Student: What surface does the binder cover on this target, a MAGE domain-containing protein from Hamiltosporidium?

The target sequence is MSAENILAGNVLRLIIDNHSRDTCTSKKDIKHMFKISTNDLISTLNNIENKLNNICMKLVGIYKDFPTEDLNLAEKFFIVKNISDKFNENLQNNSESSKFTNKNENKIHTENNNWNQNNSESNKFTNKNENKIHTEDNNWNQNNKICDSNNNERNDNINNQYNKDFEILVIILGVLYLEGGRCSYRRMVVVLKDTINFEKFISIFRKKGYLKVYKEDGEVMIEYGWRFHLEFPSFSIDEDMF

The starting 64-residue minibinder is MRRRRRLARLFRQFERGFPDIKDFSFSTEIVELPDDGRRYERFTFTFRVDGETRTVPVEIPEDE

In silico complex, binder last:
């Protein structure tokens, strides 16, 4: 295995580990951790993108909370499922690339959206560890660290919590759109007061990247976060207004 | 404004991004709430999770 492939594998593992925690991987951290130049990084990222495409996934760069295809411009990286590419199923079945590693790649992505697959079933894992999973919220969506959620009541509770959180998220994102894509925290609380306890969920969805929370002129403002722009890239309020 | 059509598009994207939540739809009506007499646009979000339908109303003041 070439040194370039070893480096790409190690960088990909970092990106996947951060992805499982709903965290982008910073370009600066990659360069620092692996001691590589920008040119070597771009070559490595292209290698990684080719590997991901073989399993119906896509490496996406993010610049100022928006996705970009320019890897030189990107500040950080994340992985998404390449849903619109149905022929990648053949590549995935073709196994020439997938043999060497990816038995998990799909599962990681699916698990992120699906949450729970492995821990509940004793599928190949892994329950190990995160037995404390139920303990916090790391399992409420994708990130259970253990996202699995296991079993019985604990597992069912985590699954129900995951579904309920996304039910809440969908409503918040819809209301945020109705408010013009940007809204003060106080107004969100008022608009949602009898329907959703926004105060409870703002931290969760900010941490997941769906909401961006910032202060402007003494006011706390909410708008769509980087993960919304990445997961729903065809949605643009300004371009679709006309 | 064409906010309603774009909200419907957003909800269709949600079905692809959140596969456990299906059949997104919404309706709107203008309502006057009894307590304050003001007019609101009520958006009622409807979707299905685990075979059960959820219906969630949200009232936004009509004056924007």
């Amino acid at each position: 295995m070439s040194a370039e492939n070893i480096l790409a594998g190690n960088v990909l593992r970092l990106i996947i580990d951060n992805h499982s925690r709903d965290t982008c991987t910073s370009k600066k951290d990659i360069k620092h951790m692996f001691k590589i130049s920008t040119n070597d990084l771009i070559s490595t990222l292209n290698n990684i993108e080719n590997k991901l495409n073989n399993i119906c996934m896509k490496l996406v760069g993010i610049y100022k909370d928006f996705p970009t295809e320019d890897l030189n411009l990107a500040e950080k990286f994340f992985i998404v499922k390449n849903i619109s590419d149905k022929f990648n199923e053949n590549l995935q079945n073709n196994s020439e690339s997938s043999k060497f590693t990816n038995k998990n790649e799909n599962k990681i992505h699916t698990e992120n959206n699906n949450w729970n697959q492995n821990n509940s079933e004793s599928n190949k894992f892994t329950n190990k560890n995160e037995n404390k999973i139920h303990t916090e919220d790391n399992n409420w969506n994708q990130n259970n660290k253990i996202c699995d959620s296991n079993n019985n009541e604990r597992n069912d509770n985590i699954n129900n919590q995951y579904n309920k959180d996304f039910e809440i998220l969908v409503i918040i994102l819809g209301v945020l759109y109705l408010e013009g894509g940007r809204c003060s925290y106080r107004r969100m609380v008022v608009v949602l007061k009898d329907t959703i306890n926004f105060e409870k969920f703002i931290s969760i969805f900010r941490k997941k990247g769906y909401l961006k929370v910032y202060k402007e002129d003494g006011e706390v403002m909410i708008e769509y976060g980087w993960r919304f722009h990445l997961e729903f890239p065809s949605f643009s309020i300004d371009e679709d207004m006309f | 404004m064409r906010r309603r059509r774009r909200l419907a598009r957003l909800f269709r994207q949600f079905e692809r991004g959140f596969p456990d939540i299906k059949d997104f739809s919404f309706s709107t009506e203008i309502v006057e709430l009894p307590d304050d007499g003001r007019r609101y646009e009520r958006f009622t979000f409807t979707f299905r999770v685990d075979g059960e339908t959820r219906t969630v109303p949200v009232e936004i003041p009509e004056d924007e």

Tutor: It covers a largely hydrophobic helical face, from target Phe166 to Leu178, along with nearby Phe232 and Phe235. The binder's helix and following loop lay Leu7, Leu10, Phe14 and Phe18 against it, while its strands reach target Glu167, Ile171 and Thr195. Every structure and binding outcome here is computed rather than measured. Each design modifies the best so far, the incumbent, and is compared with it.

Student: Explain what Arg9Lys, Phe14Trp and Phe47Asp together do to binding.

Tutor: They are predicted to impair it, and no reliable complex emerges. In the incumbent's helix, Arg9 only grazes the target, but Phe14 rests on target Val170, Leu173 and Phe232, where tryptophan may be too bulky. On the second strand, Asp47 would put a negative charge beside target Glu167. Neither suspect is tested alone.

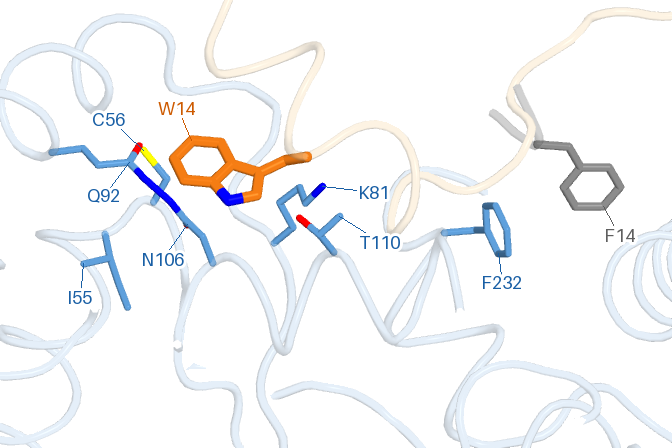
Phe14Trp overlaid on the incumbent's pose near target Phe232, with the old side chain gray, the new one orange and target residues blue. Throughout, dashed lines are the polar contacts of just the one model drawn; the discussion ignores those that don't recur across predictions.

Student: In what direction, if any, would Arg9Lys with Pro57Ser move binding?

Tutor: Downward, by prediction, with the binder's placement uncertain. Pro57, on the third strand, makes a backbone hydrogen bond to target Thr195. Serine could too, but may hold the strand less firmly. Arg9Lys keeps its charge, though that doesn't clear it.

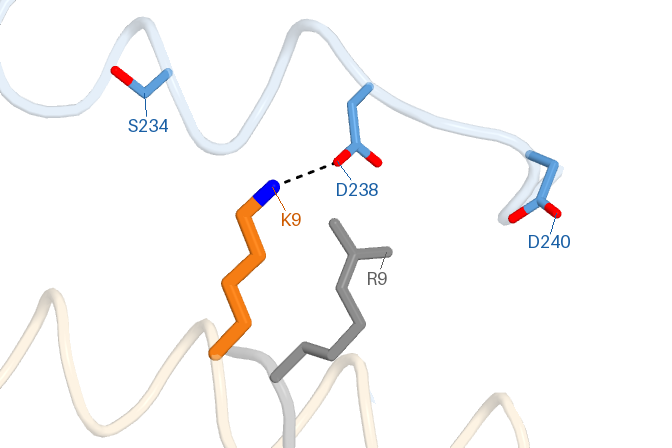
Arg9Lys with target Ser234, Asp238 and Asp240.

Student: Comment on whether Phe43Glu favours or disfavours binding.

Tutor: In the model it does neither. This second-strand position touches target Leu178 with either side chain, so the ring seems dispensable. The binder shifts, bringing its Val58 and Ile60 against target Val191 while losing contacts with target Val175 and Phe228. The incumbent stays.

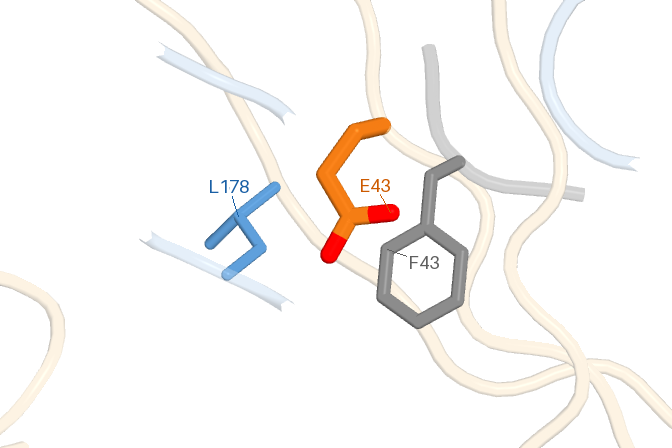
Phe43Glu beside target Leu178.

Student: What is the expected effect on affinity of Phe14Met, Phe18Val and Ile60Asn?

Tutor: A predicted decrease, without a trustworthy pose. Binder Phe14 and loop residue Phe18 both cover target Val170 and Phe232, and Ile60, on the third strand, meets target Leu178. Removing two rings and making the isoleucine polar plausibly strips away too much hydrophobic contact.

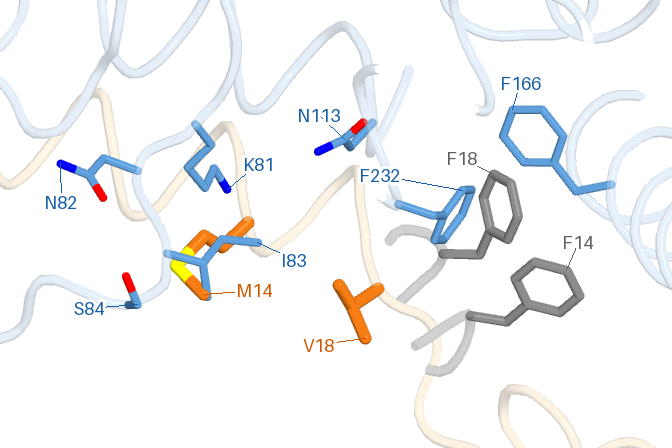
Phe14Met and Phe18Val overlaid on the incumbent's pose near target Phe166 and Phe232.

Student: I'm worried Arg3His might wreck binding. Should I be?

Tutor: No, predicted binding stays about level. Arg3, in the binder's opening loop, hydrogen-bonds to the backbone of target Leu178, whereas histidine just brushes target Tyr177 in a shifted pose. That bond appears expendable, but the change isn't kept.

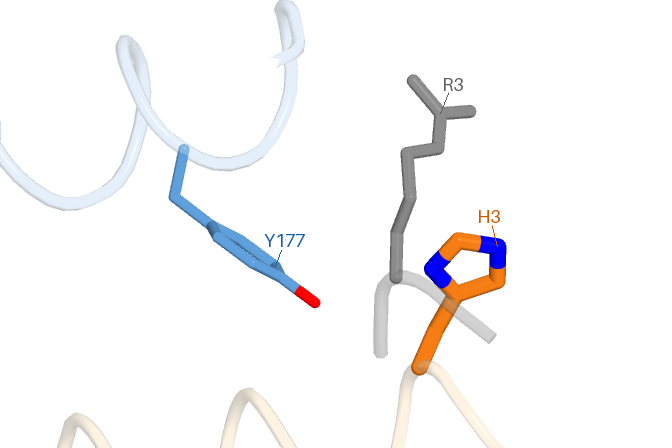
Arg3His beside target Tyr177, with the old binder overlaid on the new pose.

Student: Explain what Gln13Asn and Ile60Glu do to binding.

Tutor: They impair it in the prediction, leaving no dependable arrangement. Gln13, on the binder's helix, touches target Phe232 and hydrogen-bonds to target Ser234, which the shorter asparagine may not reach. Glu60 would set a charge against greasy target Leu178. Either could be responsible.

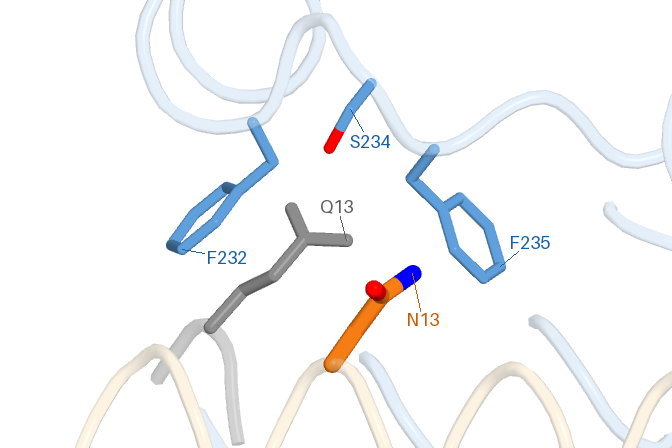
Gln13Asn overlaid on the incumbent's pose near target Phe232, Ser234 and Phe235.

Student: Which way, if any, would Ile21Val move binding?

Tutor: Downward, with the predicted pose no longer secure. Ile21, in the loop after the binder's helix, lies against target Phe166 and Glu167. Valine is just one carbon smaller, so that extra reach may matter, though the contacts hardly explain losing the whole pose.

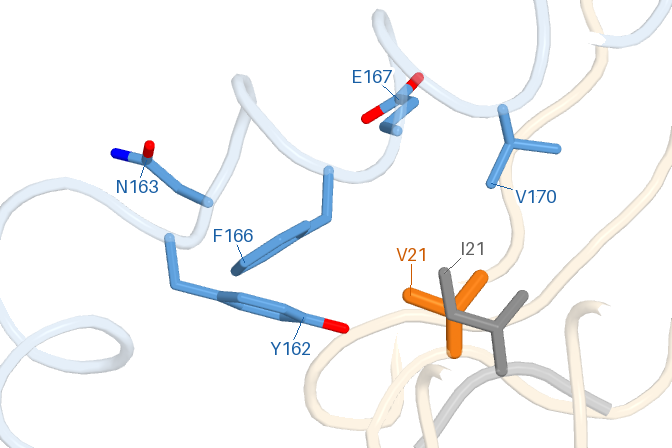
Ile21Val with target Phe166, Glu167 and Val170.

Student: Do Leu7Tyr and Phe47His favour or disfavour binding?

Tutor: They disfavour it in the model, which cannot place the binder with confidence. Binder Leu7 nestles against target Tyr177 and Leu178, where tyrosine might crowd. His47 would offer target Glu167 a smaller, more polar ring. Their effects can't be separated.

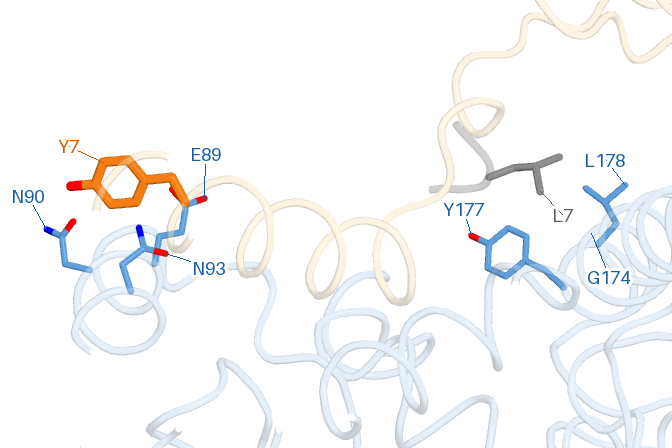
Leu7Tyr overlaid on the incumbent's pose near target Tyr177 and Leu178.

Student: What should happen to affinity with Phe24Leu, Phe43Ala and Val49Ile?

Tutor: A decrease is expected, and the docking becomes doubtful. Binder Phe24, in a loop, contacts target Val170, while Phe43 and Val49, on the second strand, contact target Leu178 and Glu167 respectively. Position 43 tolerates glutamate, but alanine is much shorter, so any of the three could contribute.

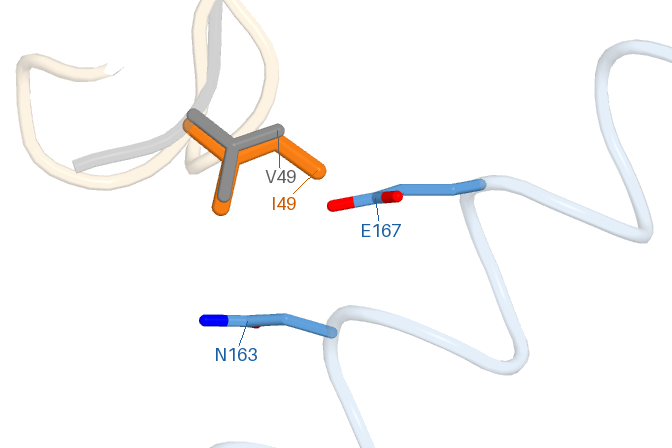
Val49Ile overlaid on the incumbent's pose near target Asn163 and Glu167.

Student: Should I worry that Arg9Phe and Val58Met might wreck binding?

Tutor: Yes, binding is predicted to worsen, with no convincing complex. Binder Arg9 skims target Ser234 and Asp240, a polar setting for phenylalanine. Val58, on the third strand, sits against target Val175, and methionine is longer and less suited to strands. Both explanations are tentative.

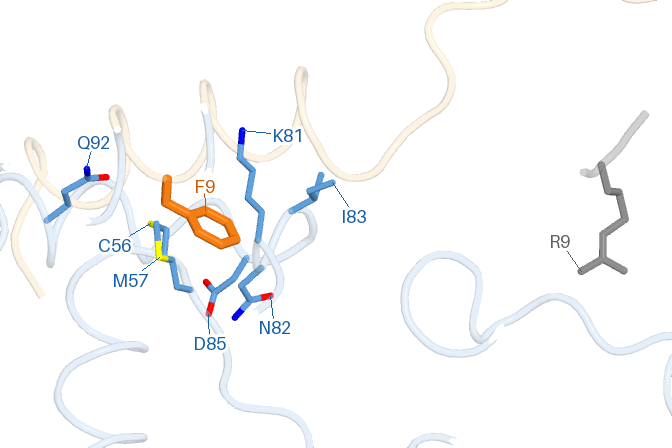
Arg9Phe overlaid on the incumbent's pose near target Lys81, Ile83 and Asp85.

Student: Explain what Gly17His does to binding.

Tutor: It is predicted to enhance binding greatly, and this design becomes the incumbent. Gly17, at the end of the binder's helix, has no consistent partner. Histidine hydrogen-bonds to target Glu231 and leans on both it and Phe232, so a polar ring seems to suit this acidic and aromatic pair. Replacing glycine may also steady the helix. As the pose shifts, binder Arg6 bonds to the backbone of target Phe235, and binder Phe45 leaves target Val175.

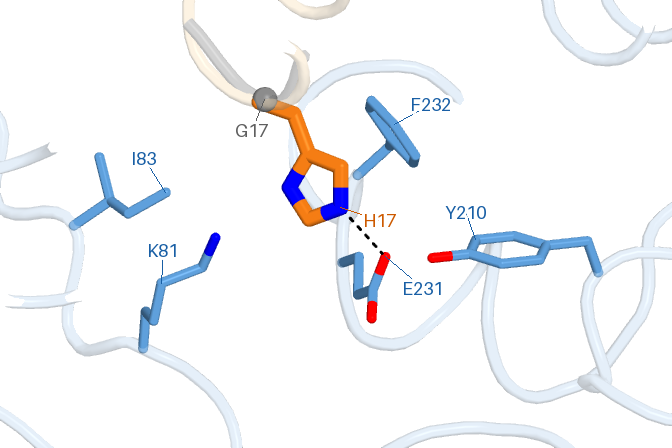
Gly17His with target Glu231 and Phe232, the old binder overlaid on the new pose.

Student: In what direction would Leu7Phe with Ile60Phe move binding?

Tutor: Sharply downward, the prediction says, with no settled pose. In the incumbent, Leu7 touches target Tyr177, and Ile60 touches target Leu178 and Val191. Both changes add bulk, and one ring or the combination may not fit.

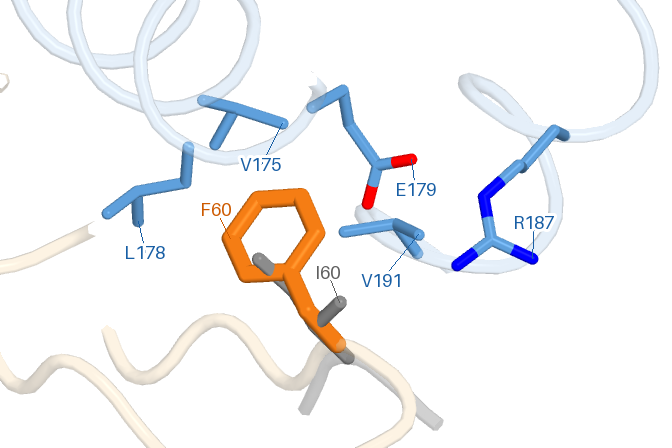
Ile60Phe overlaid on the incumbent's pose near target Val175, Leu178 and Val191.

Student: Comment on whether Phe14His and Phe47Leu favour binding.

Tutor: They strongly disfavour it in the model, and the binder's position is unresolved. His14 would bring a polar ring into the hydrophobic patch of target Val170, Leu173 and Phe232. Leu47 would remove the ring lying on target Glu167 and Ile171. Both could cost packing.

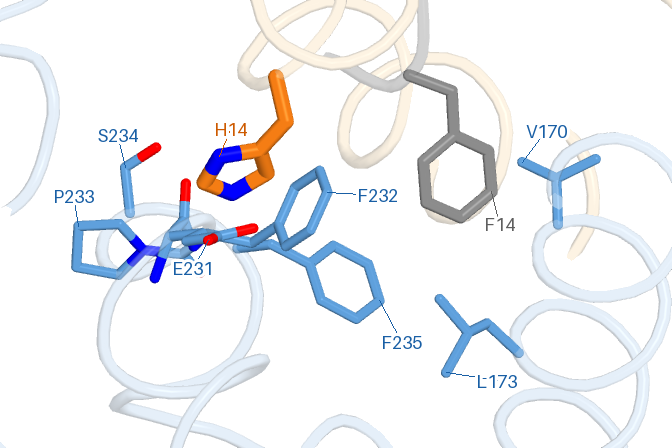
Phe14His overlaid on the incumbent's pose near target Val170, Leu173 and Phe232.

Student: What is the expected effect on affinity of Arg9Ala, Phe47Tyr and Ile60Phe?

Tutor: A predicted increase, so all three enter the incumbent. The pose adjusts, and Ala9 meets target Phe235, where arginine had no steady partner. Tyr47 gives up target Ile171 but hydrogen-bonds to target Glu167, as a hydroxyl readily does with a carboxylate. Phe60 keeps target Leu178 and Val191 and adds Val175 and Glu179. None earns sole credit, but a ring evidently can fit at 60, which casts suspicion on Leu7Phe in the earlier pair.

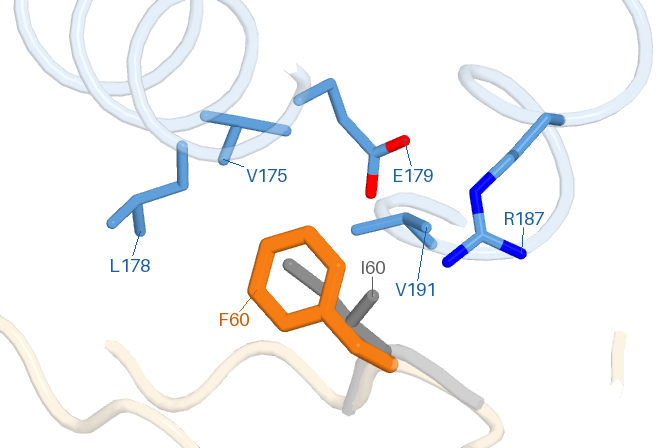
Ile60Phe with target Val175, Leu178, Glu179 and Val191.

Student: Could Phe14Leu wreck binding?

Tutor: Yes, binding is predicted to worsen severely. Leu14 still touches target Val170 and Phe232 but no longer reaches target Leu173. Farther off, binder Arg3 loses target Tyr177 and Gly180, and binder Arg6 loses a hydrogen bond to target Ser234's backbone. Since this is a lone change, it suggests that phenylalanine's shape seats the helix in a way hydrophobicity alone cannot.

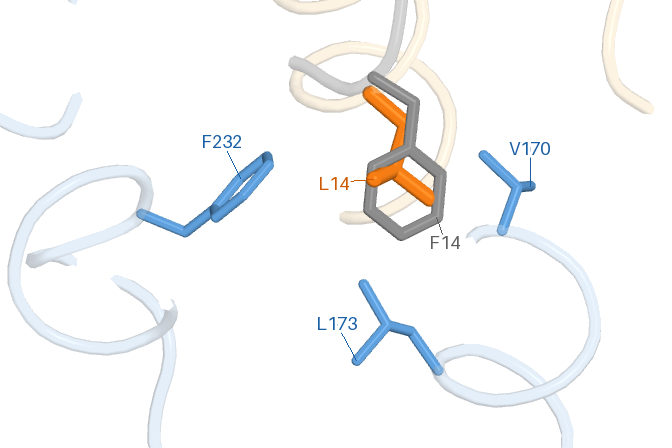
Phe14Leu with target Val170, Leu173 and Phe232.

Student: Explain what Leu33Arg and Glu59Asp do to binding.

Tutor: They enhance predicted binding, and both join the incumbent. Leu33, on the first strand, has no lasting target contact, whereas arginine forms a salt bridge with target Asp194. Position 59, on the third strand, only grazes target Val191 either way. The bridge is the likelier cause, though it isn't isolated, and the pose also shifts, parting binder Phe45 from target Val175.

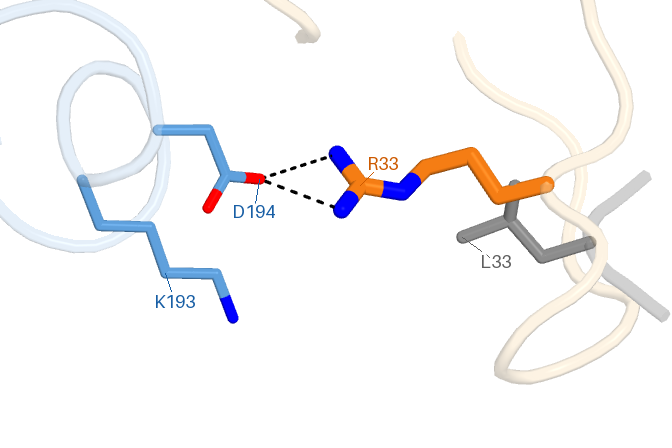
Leu33Arg with target Lys193 and Asp194.

Student: Where would Arg4Asp, Phe14Leu and Ile21Leu move binding?

Tutor: Downward, as modelled. Asp4, in the opening loop, gives up arginine's faint touch on target Leu178, and Leu14 again misses target Leu173. In the shifted pose, Leu21 adds target Phe166 to its Glu167 contact, and binder Arg6 gains target Tyr177. These gains apparently don't make up for the ring at 14.

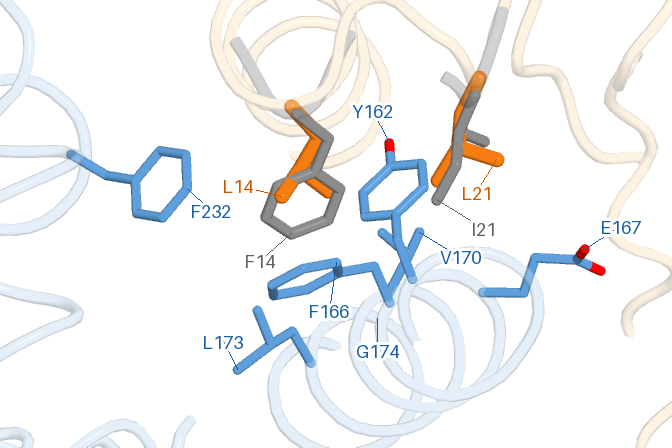
Phe14Leu and Ile21Leu with target Phe166, Glu167, Val170, Leu173 and Phe232.

Student: Do Phe14His, Ile21Met and Asp59Gln favour or disfavour binding?

Tutor: They disfavour it heavily in the prediction. His14 keeps target Val170 but loses Leu173 and Phe232. Met21 spreads from target Glu167 onto Phe166 and Val170, while Gln59 still only brushes target Val191. The binder shifts: its Arg6 trades bonds to target Ser234 and Asp240 for contact with Tyr177 and Met241, and its Ala9 leaves target Phe235. Position 14 is again the leading suspect.

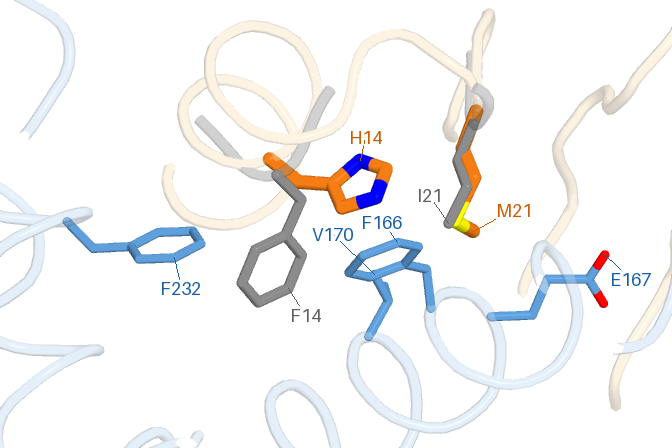
Phe14His and Ile21Met with target Phe166, Glu167, Val170 and Phe232, the old binder overlaid on the new pose.

Student: Which design comes out best overall?

Tutor: The one carrying Arg9Ala, Gly17His, Leu33Arg, Phe47Tyr, Glu59Asp and Ile60Phe. It is predicted to bind far better than the start, with a confidently modelled interface.

Its sequence is MRRRRRLAALFRQFERHFPDIKDFSFSTEIVERPDDGRRYERFTFTYRVDGETRTVPVDFPEDE

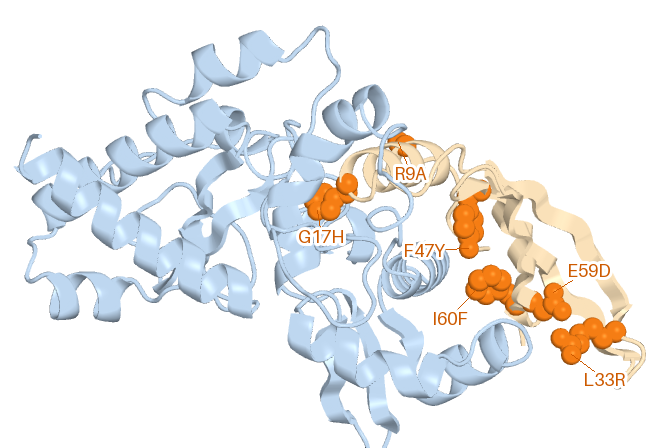
The whole final complex, with the target pale blue, the binder pale orange and side chains that differ from the start as orange spheres.

Student: So what does this target want from a binder?

Tutor: The predictions favour a well-fitted hydrophobic centre with polar partners around it. Binder Phe14 covers target Val170, Leu173 and Phe232, supported by Leu7, Leu10, Phe18 and Ile21 from the binder's helix and loop. The clearest gain is histidine at 17, against target Glu231 and Phe232. With evidence only from combined changes, they also favour a small Ala9 against target Phe235, a Tyr47 hydroxyl for target Glu167, a positive Arg33 for target Asp194, and a broad Phe60 over target Val175, Leu178 and Val191.

Binder positions 3 and 43 each tolerate a substitution in the starting design. The predictions argue most firmly against replacing Phe14 or shortening Ile21. Less certainly, they advise avoiding aromatic rings at 7, an acid at 47 facing target Glu167, and polar or charged side chains at 60.